Mutating a minibinder against a MarR family regulator

The target is a DNA-binding transcriptional regulator of the MarR family.

Target sequence: MSSEDSQARTASKPASHSGSDTEPDFAPHAPVGHLLRRVYHKARETSAYLYRDFDVTPQQAAALFSVRRRGSLSQAEIGEAIAMEPANVHGLVARLKAKKLIEAERDPVDPRRMRIRLTKEGEVVVTTLSDAAKMSEETTLSPLSSAERATLMRLLRKMLVHPPVR

Starting binder, the first parent: SEAAERLRRVIEALEAILTVYLNFVKNFGERVGRRAGAGHPPTREDIESFRDTTAQFARLAIQALEQL

All structures and binding outcomes here are computed, and none has been measured.

Combining E12L, N23T and F57W leaves the design a much weaker binder in prediction. In the parent, Phe57 of the second helix rests against the target's Phe54, Val124 and Thr128, while Glu12 and Asn23 of the first helix only graze the target. The mutant has no reliable bound structure. Tryptophan may be too large for the space at position 57, but its effect is not isolated.

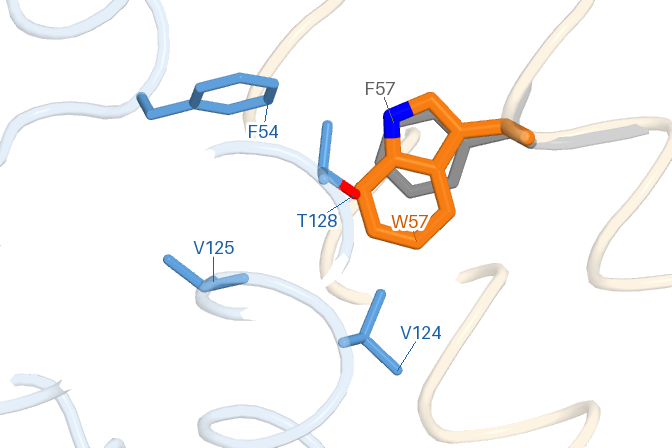
F57W is overlaid on the parent's pose near target Phe54, Val124 and Thr128, with the old side chain gray, the new one orange and target residues blue. Only one of the repeated predictions is pictured each time, with dashes for its possible hydrogen bonds; a bond that most other predictions lack is treated as absent in the text.

In terms of predicted binding, I17V with V20F and Q56R is a step backward from the parent. On the first helix, Val17 makes a backbone hydrogen bond to target Glu121, and Phe20 trades valine's contacts with target Glu121 and Val124 for Phe54 and Leu101. On the second, Arg56 forms a salt bridge with target Asp131. However, binder Thr19 and Phe57 lose their packing against Glu121 and Phe54, respectively, which may outweigh the new contacts.

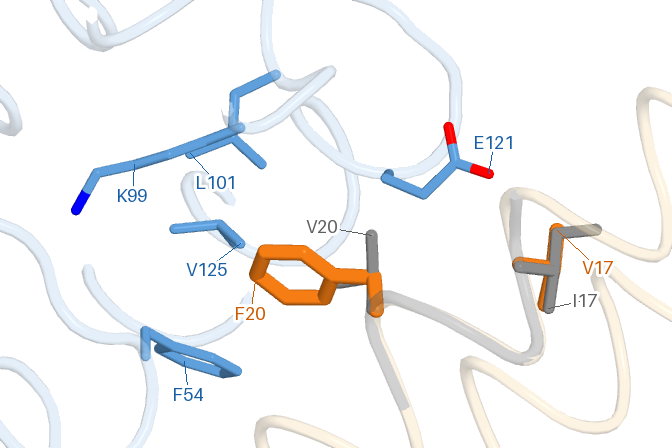
V20F and I17V are shown near target Phe54, Leu101, Glu121 and Val125, with the parent overlaid on the new pose.

Judged against the parent, the mutant with I17Y, F24S and R31Q has a far looser predicted hold on the target. The parent's first helix meets a target loop, with Phe24 covering the loop's Asp53 and Phe54, and Arg31 forming a salt bridge to Asp53. The mutant gives up both the ring and the charge, which may be why it cannot be placed with confidence.

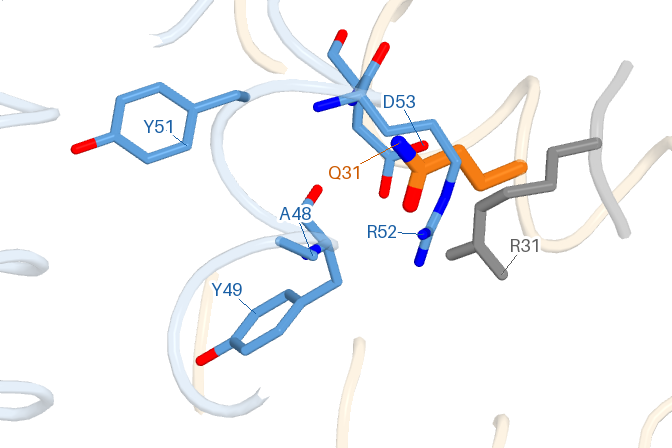
R31Q is overlaid on the parent's pose near target Arg52 and Asp53.

Consider N27M, R31D and Q56S. Relative to the parent, computed affinity is sharply lowered, and no dependable complex emerges. Methionine lacks the amide of Asn27, a first-helix residue that hydrogen-bonds to the backbone of target Asp53. Aspartate at position 31 would probably repel Asp53, and serine may be too short to keep the hydrogen bond from Gln56 to target Asp131.

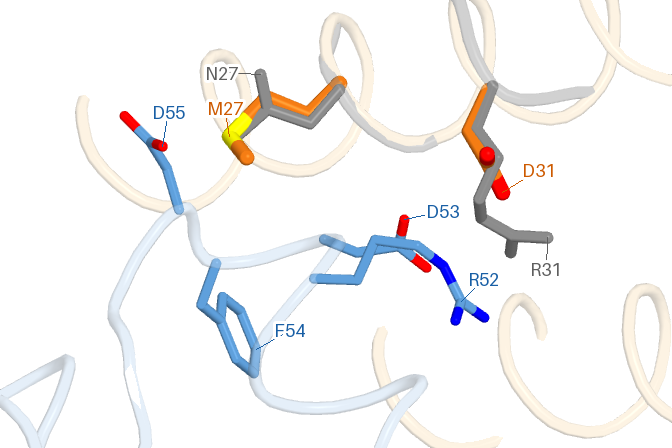
N27M and R31D are overlaid on the parent's pose near target Arg52, Asp53 and Phe54.

Together, F24W, R31H and Q56S leave a binder predicted to be much weaker, with no convincing position on the target. Histidine is shorter than arginine and mostly uncharged, so it is probably a poor partner for target Asp53. The larger ring at position 24 and the shorter side chain at 56 may also contribute.

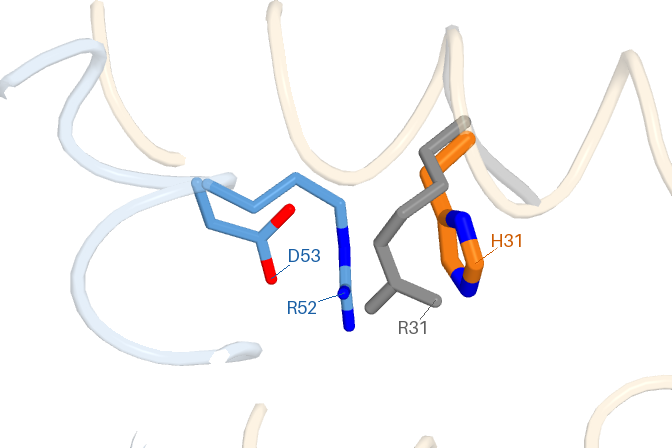
R31H is overlaid on the parent's pose beside target Arg52 and Asp53.

In terms of modelled binding, V20L with R31E and E45L is a large step backward. The parent's Val20 fits against Glu121, Val124 and Val125 on a target helix, whereas its Glu45, in the second helix, only brushes target Tyr49. The mutant's placement is uncertain. Reversing the charge opposite target Asp53 is a plausible cause, though leucine may also fit poorly at position 20.

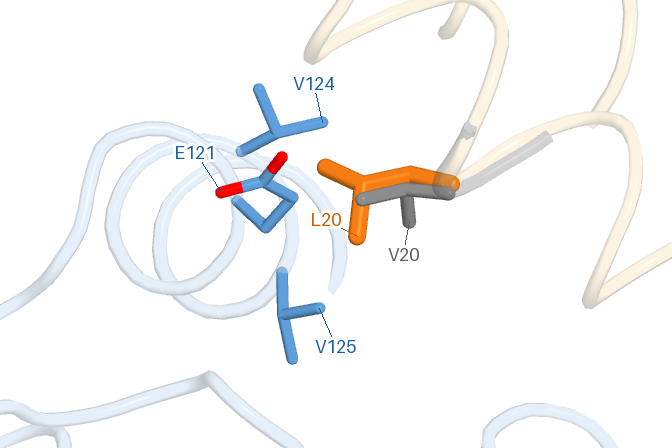
V20L is overlaid on the parent's pose against target Glu121, Val124 and Val125.

Judged against the parent, the predicted hold of the T19A, N23R and A58K mutant is neither firmer nor looser. Ala19 touches target Glu121 as threonine did, and position 58, in the second helix, makes no lasting contact either way. Arg23 gains a salt bridge to Glu121, so an added ion pair need not bring a net gain. The parent is retained.

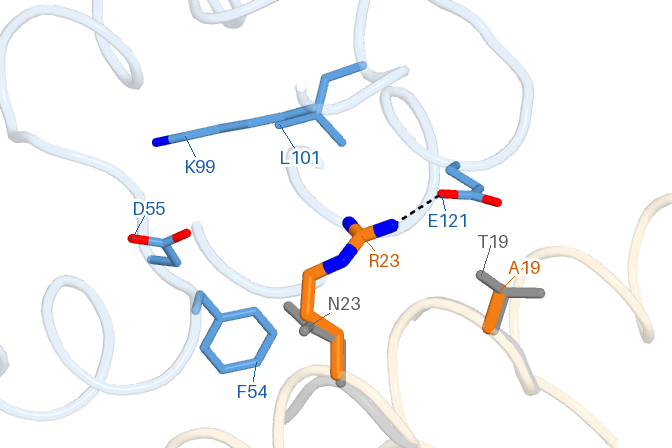
N23R and T19A are shown with target Phe54, Asp55 and Glu121.

Consider A16L alone. The binder's expected affinity is greatly lowered. Ala16, in the first helix, lies against target Lys120 and Glu121, but leucine keeps only Lys120. Binder Thr19 also loses its packing with Glu121, and binder Phe57 with target Val124, suggesting that the branched side chain disturbs the fit beyond its own site.

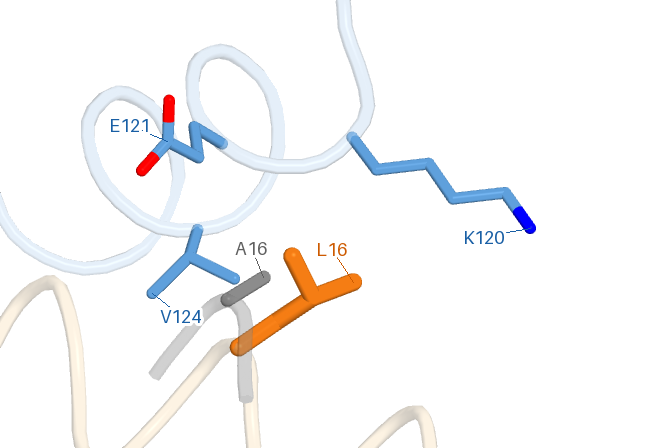
A16L is shown beside target Lys120, Glu121 and Val124.

A16Y leaves the design about as good a binder in prediction. Tyrosine keeps contact with both target Lys120 and Glu121, so size alone cannot explain the leucine result. Elsewhere, binder Glu45 and Gln56 gain hydrogen bonds to target Tyr49 and the Thr127 backbone, and binder Asp46 pairs with target Arg52, while Phe57 comes away from target Phe54 and Val124. Gains and losses may cancel, and the mutation is not kept.

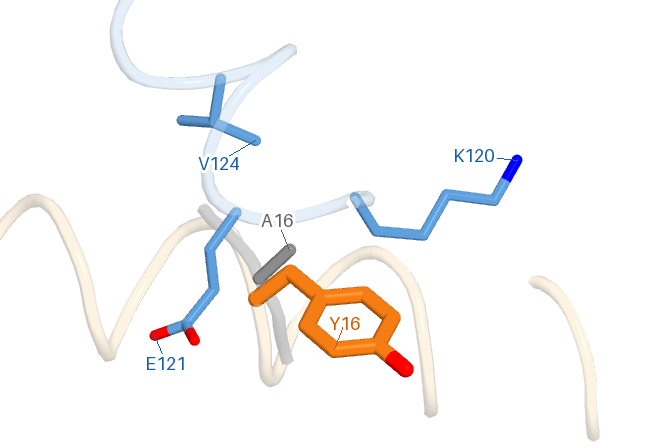
A16Y is shown beside target Lys120, Glu121 and Val124.

In terms of predicted binding, F28L with R31P and F57Y is a major setback, yielding no trustworthy complex. In the parent, both Phe28 and Arg31 of the first helix contact target Asp53. Proline removes the charge and may distort that helix, while Tyr57 would bring a hydroxyl into a largely nonpolar contact. These effects cannot be separated here.

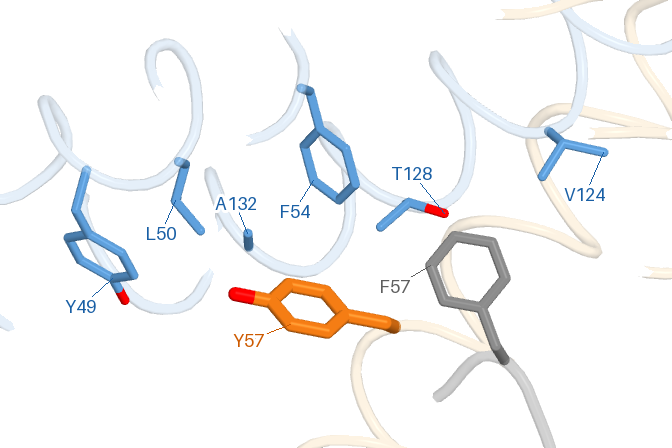
F57Y is overlaid on the parent's pose near target Phe54, Val124 and Thr128.

Judged against the parent, the T53E mutant's modelled hold is far looser. Thr53, in the second helix, sits against target Phe54, and with glutamate there the binder finds no clear seat. A longer, charged side chain is probably costly to bury beside this aromatic ring.

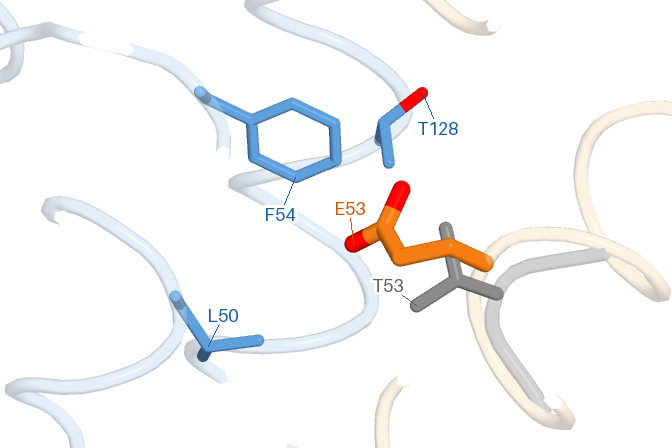
T53E is overlaid on the parent's pose near target Leu50, Phe54 and Thr128.

Consider S49T. Predicted affinity is neither appreciably raised nor lowered. Serine and threonine at this second-helix position both lean on the target's Tyr49, so the extra methyl group appears to add little. The parent stays unchanged.

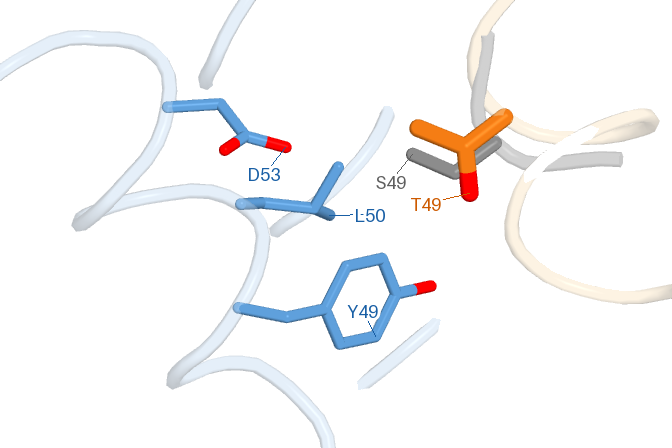
S49T is shown with target Tyr49, Leu50 and Asp53.

R31Q by itself leaves a much weaker predicted binder, with no reliable bound arrangement. Arg31 lies along target Arg52, despite their like charges, and pairs with Asp53. Glutamine can form hydrogen bonds but cannot replace that salt bridge. This single mutation suggests that losing Arg31 could have been enough to undermine each earlier mutant that replaced it.

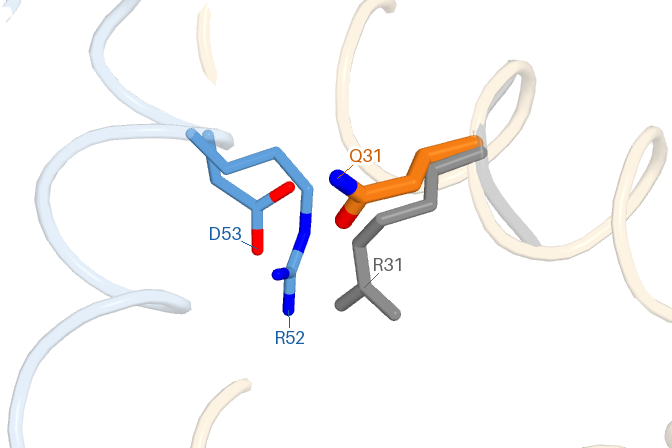
R31Q is overlaid on the parent's pose beside target Arg52 and Asp53.

In terms of computed binding, F24Y is an improvement over the parent. Tyr24 covers target Asp53 and Phe54 just as phenylalanine did, so the contacts do not explain the gain. A ring with a polar tip may suit a loop that is part charged and part aromatic. This mutant becomes the parent.

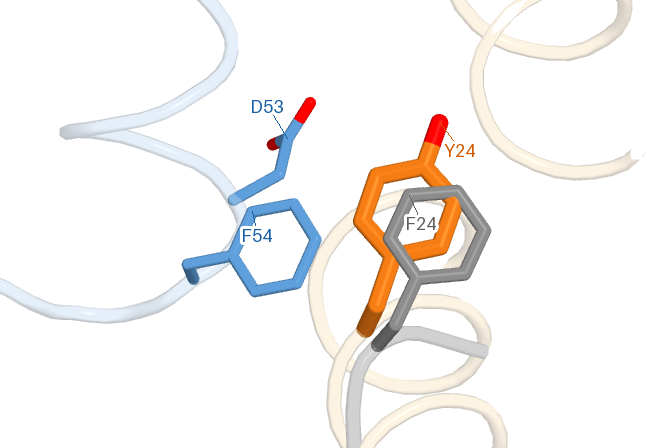
F24Y is shown against target Asp53 and Phe54.

Judged against this new parent, the mutant with A16L, R31Y and L60A has a far looser predicted hold, and its position on the target is unresolved. Leu60, in the second helix, only skims target Val124, Thr127 and Thr128. The other mutations are likelier causes, since A16L and a replacement of Arg31 were each damaging alone.

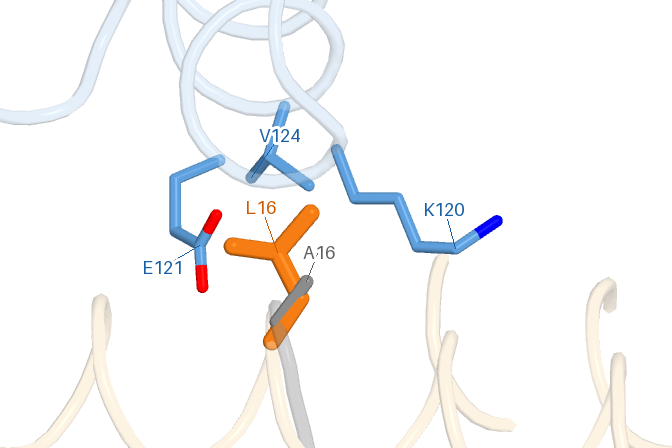
A16L is overlaid on the parent's pose near target Lys120, Glu121 and Val124.

Consider N23T, Q56N and R59M. Relative to the parent, expected affinity is lowered. Binder position 23 remains at the margin of the target loop, and position 59, in the second helix, has no stable contact before or after. Gln56 packs against target Asp131, which the shorter asparagine scarcely reaches. Lost reach is thus a plausible, though unproven, explanation.

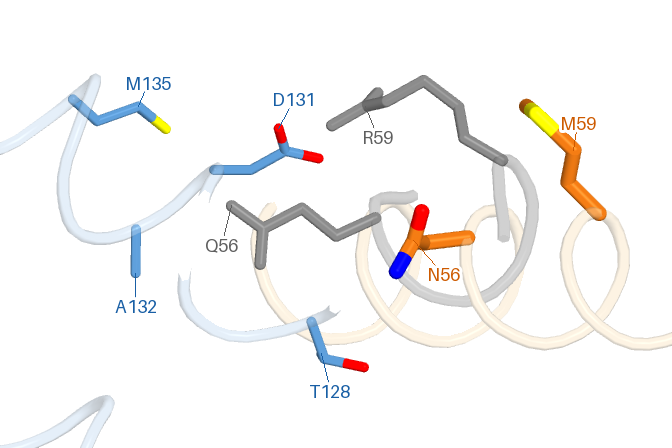
Q56N and R59M are shown near target Thr128 and Asp131.

Q56K, L60F and Q63E, all in the second helix, leave the design a stronger binder in prediction. Lys56 lies against target Thr128 and forms a salt bridge with Asp131, which neutral glutamine could not do. Phe60 settles onto target Val124 and Thr127, where leucine made only glancing contact, and position 63 stays out of the interface. The charge pair, the added packing or both may be responsible. All three mutations pass into the parent.

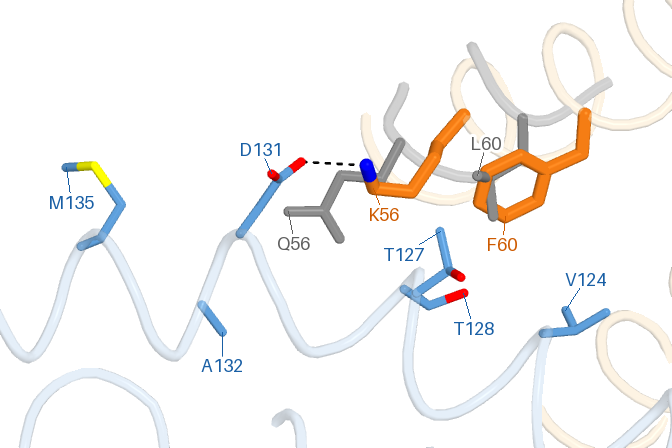
Q56K and L60F are shown with target Val124, Thr127, Thr128 and Asp131.

In terms of predicted binding, T19R with S49Y and F60L is an improvement over that parent. Arg19 turns simple packing against target Glu121 into a salt bridge. Binder Tyr49 rests against target Asp53 and hydrogen-bonds to it, whereas the parent's serine hardly reached the target. The restored Leu60 keeps target Thr127 but gives up Val124, and binder Val20 loses a contact with target Phe54. The new polar interactions may outweigh these losses, although neither is tested alone. The mutant is kept.

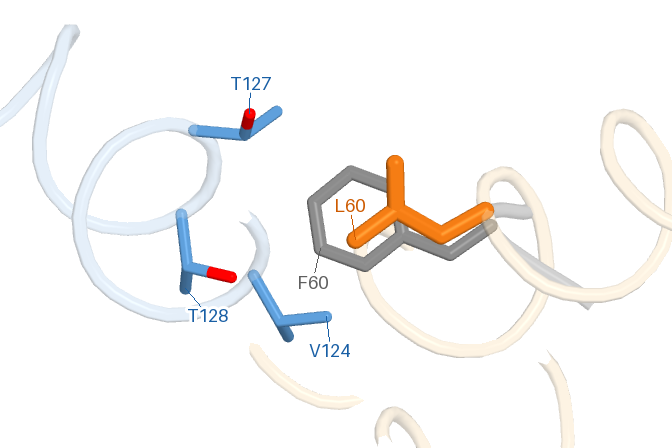
F60L is shown beside target Val124, Thr127 and Thr128.

This last mutant is the best design overall. It differs from the start by T19R, F24Y, S49Y, Q56K and Q63E, and is predicted to bind far better, through a confidently modelled interface.

Final sequence: SEAAERLRRVIEALEAILRVYLNYVKNFGERVGRRAGAGHPPTREDIEYFRDTTAKFARLAIEALEQL

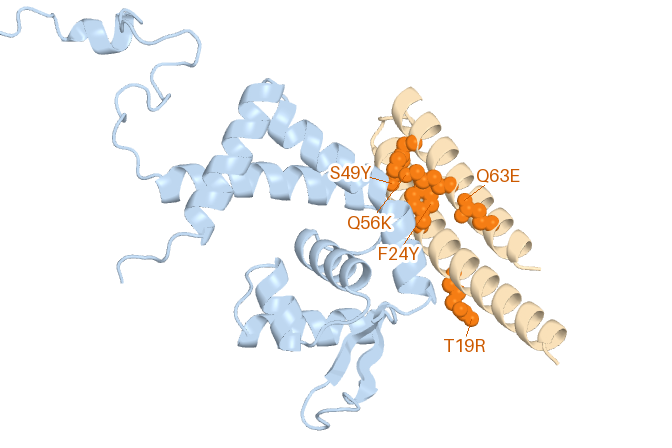
The whole final complex is shown with the target pale blue, the binder pale orange and the side chains that differ from the start as orange spheres.

The predictions favor a binder that covers the target's nonpolar side chains and offers positive partners to the acidic residues around them. Arg31 opposite target Asp53 has the best support, since every mutant lacking it fares far worse. Arg19 opposite target Glu121 and Lys56 opposite target Asp131 follow the same pattern, although each arrived with other mutations. Around the target's Asp53 and Phe54, the favored binder has an amide at position 27 to bond to the backbone and tyrosines at 24 and 49, of which only Tyr24 is shown to help by itself.

For packing, the predictions favor keeping the binder's compact Ala16 and Val20 against the target helix, Phe57 against target Phe54, Val124 and Thr128, and a hydrophobic residue at position 60 near target Thr127. They argue against replacing Arg31, placing glutamate at position 53, or placing leucine at 16, even though tyrosine is tolerated there. Larger side chains at binder positions 20 and 57 and shorter ones at 56 also look unfavorable, but that evidence comes only from combined mutations.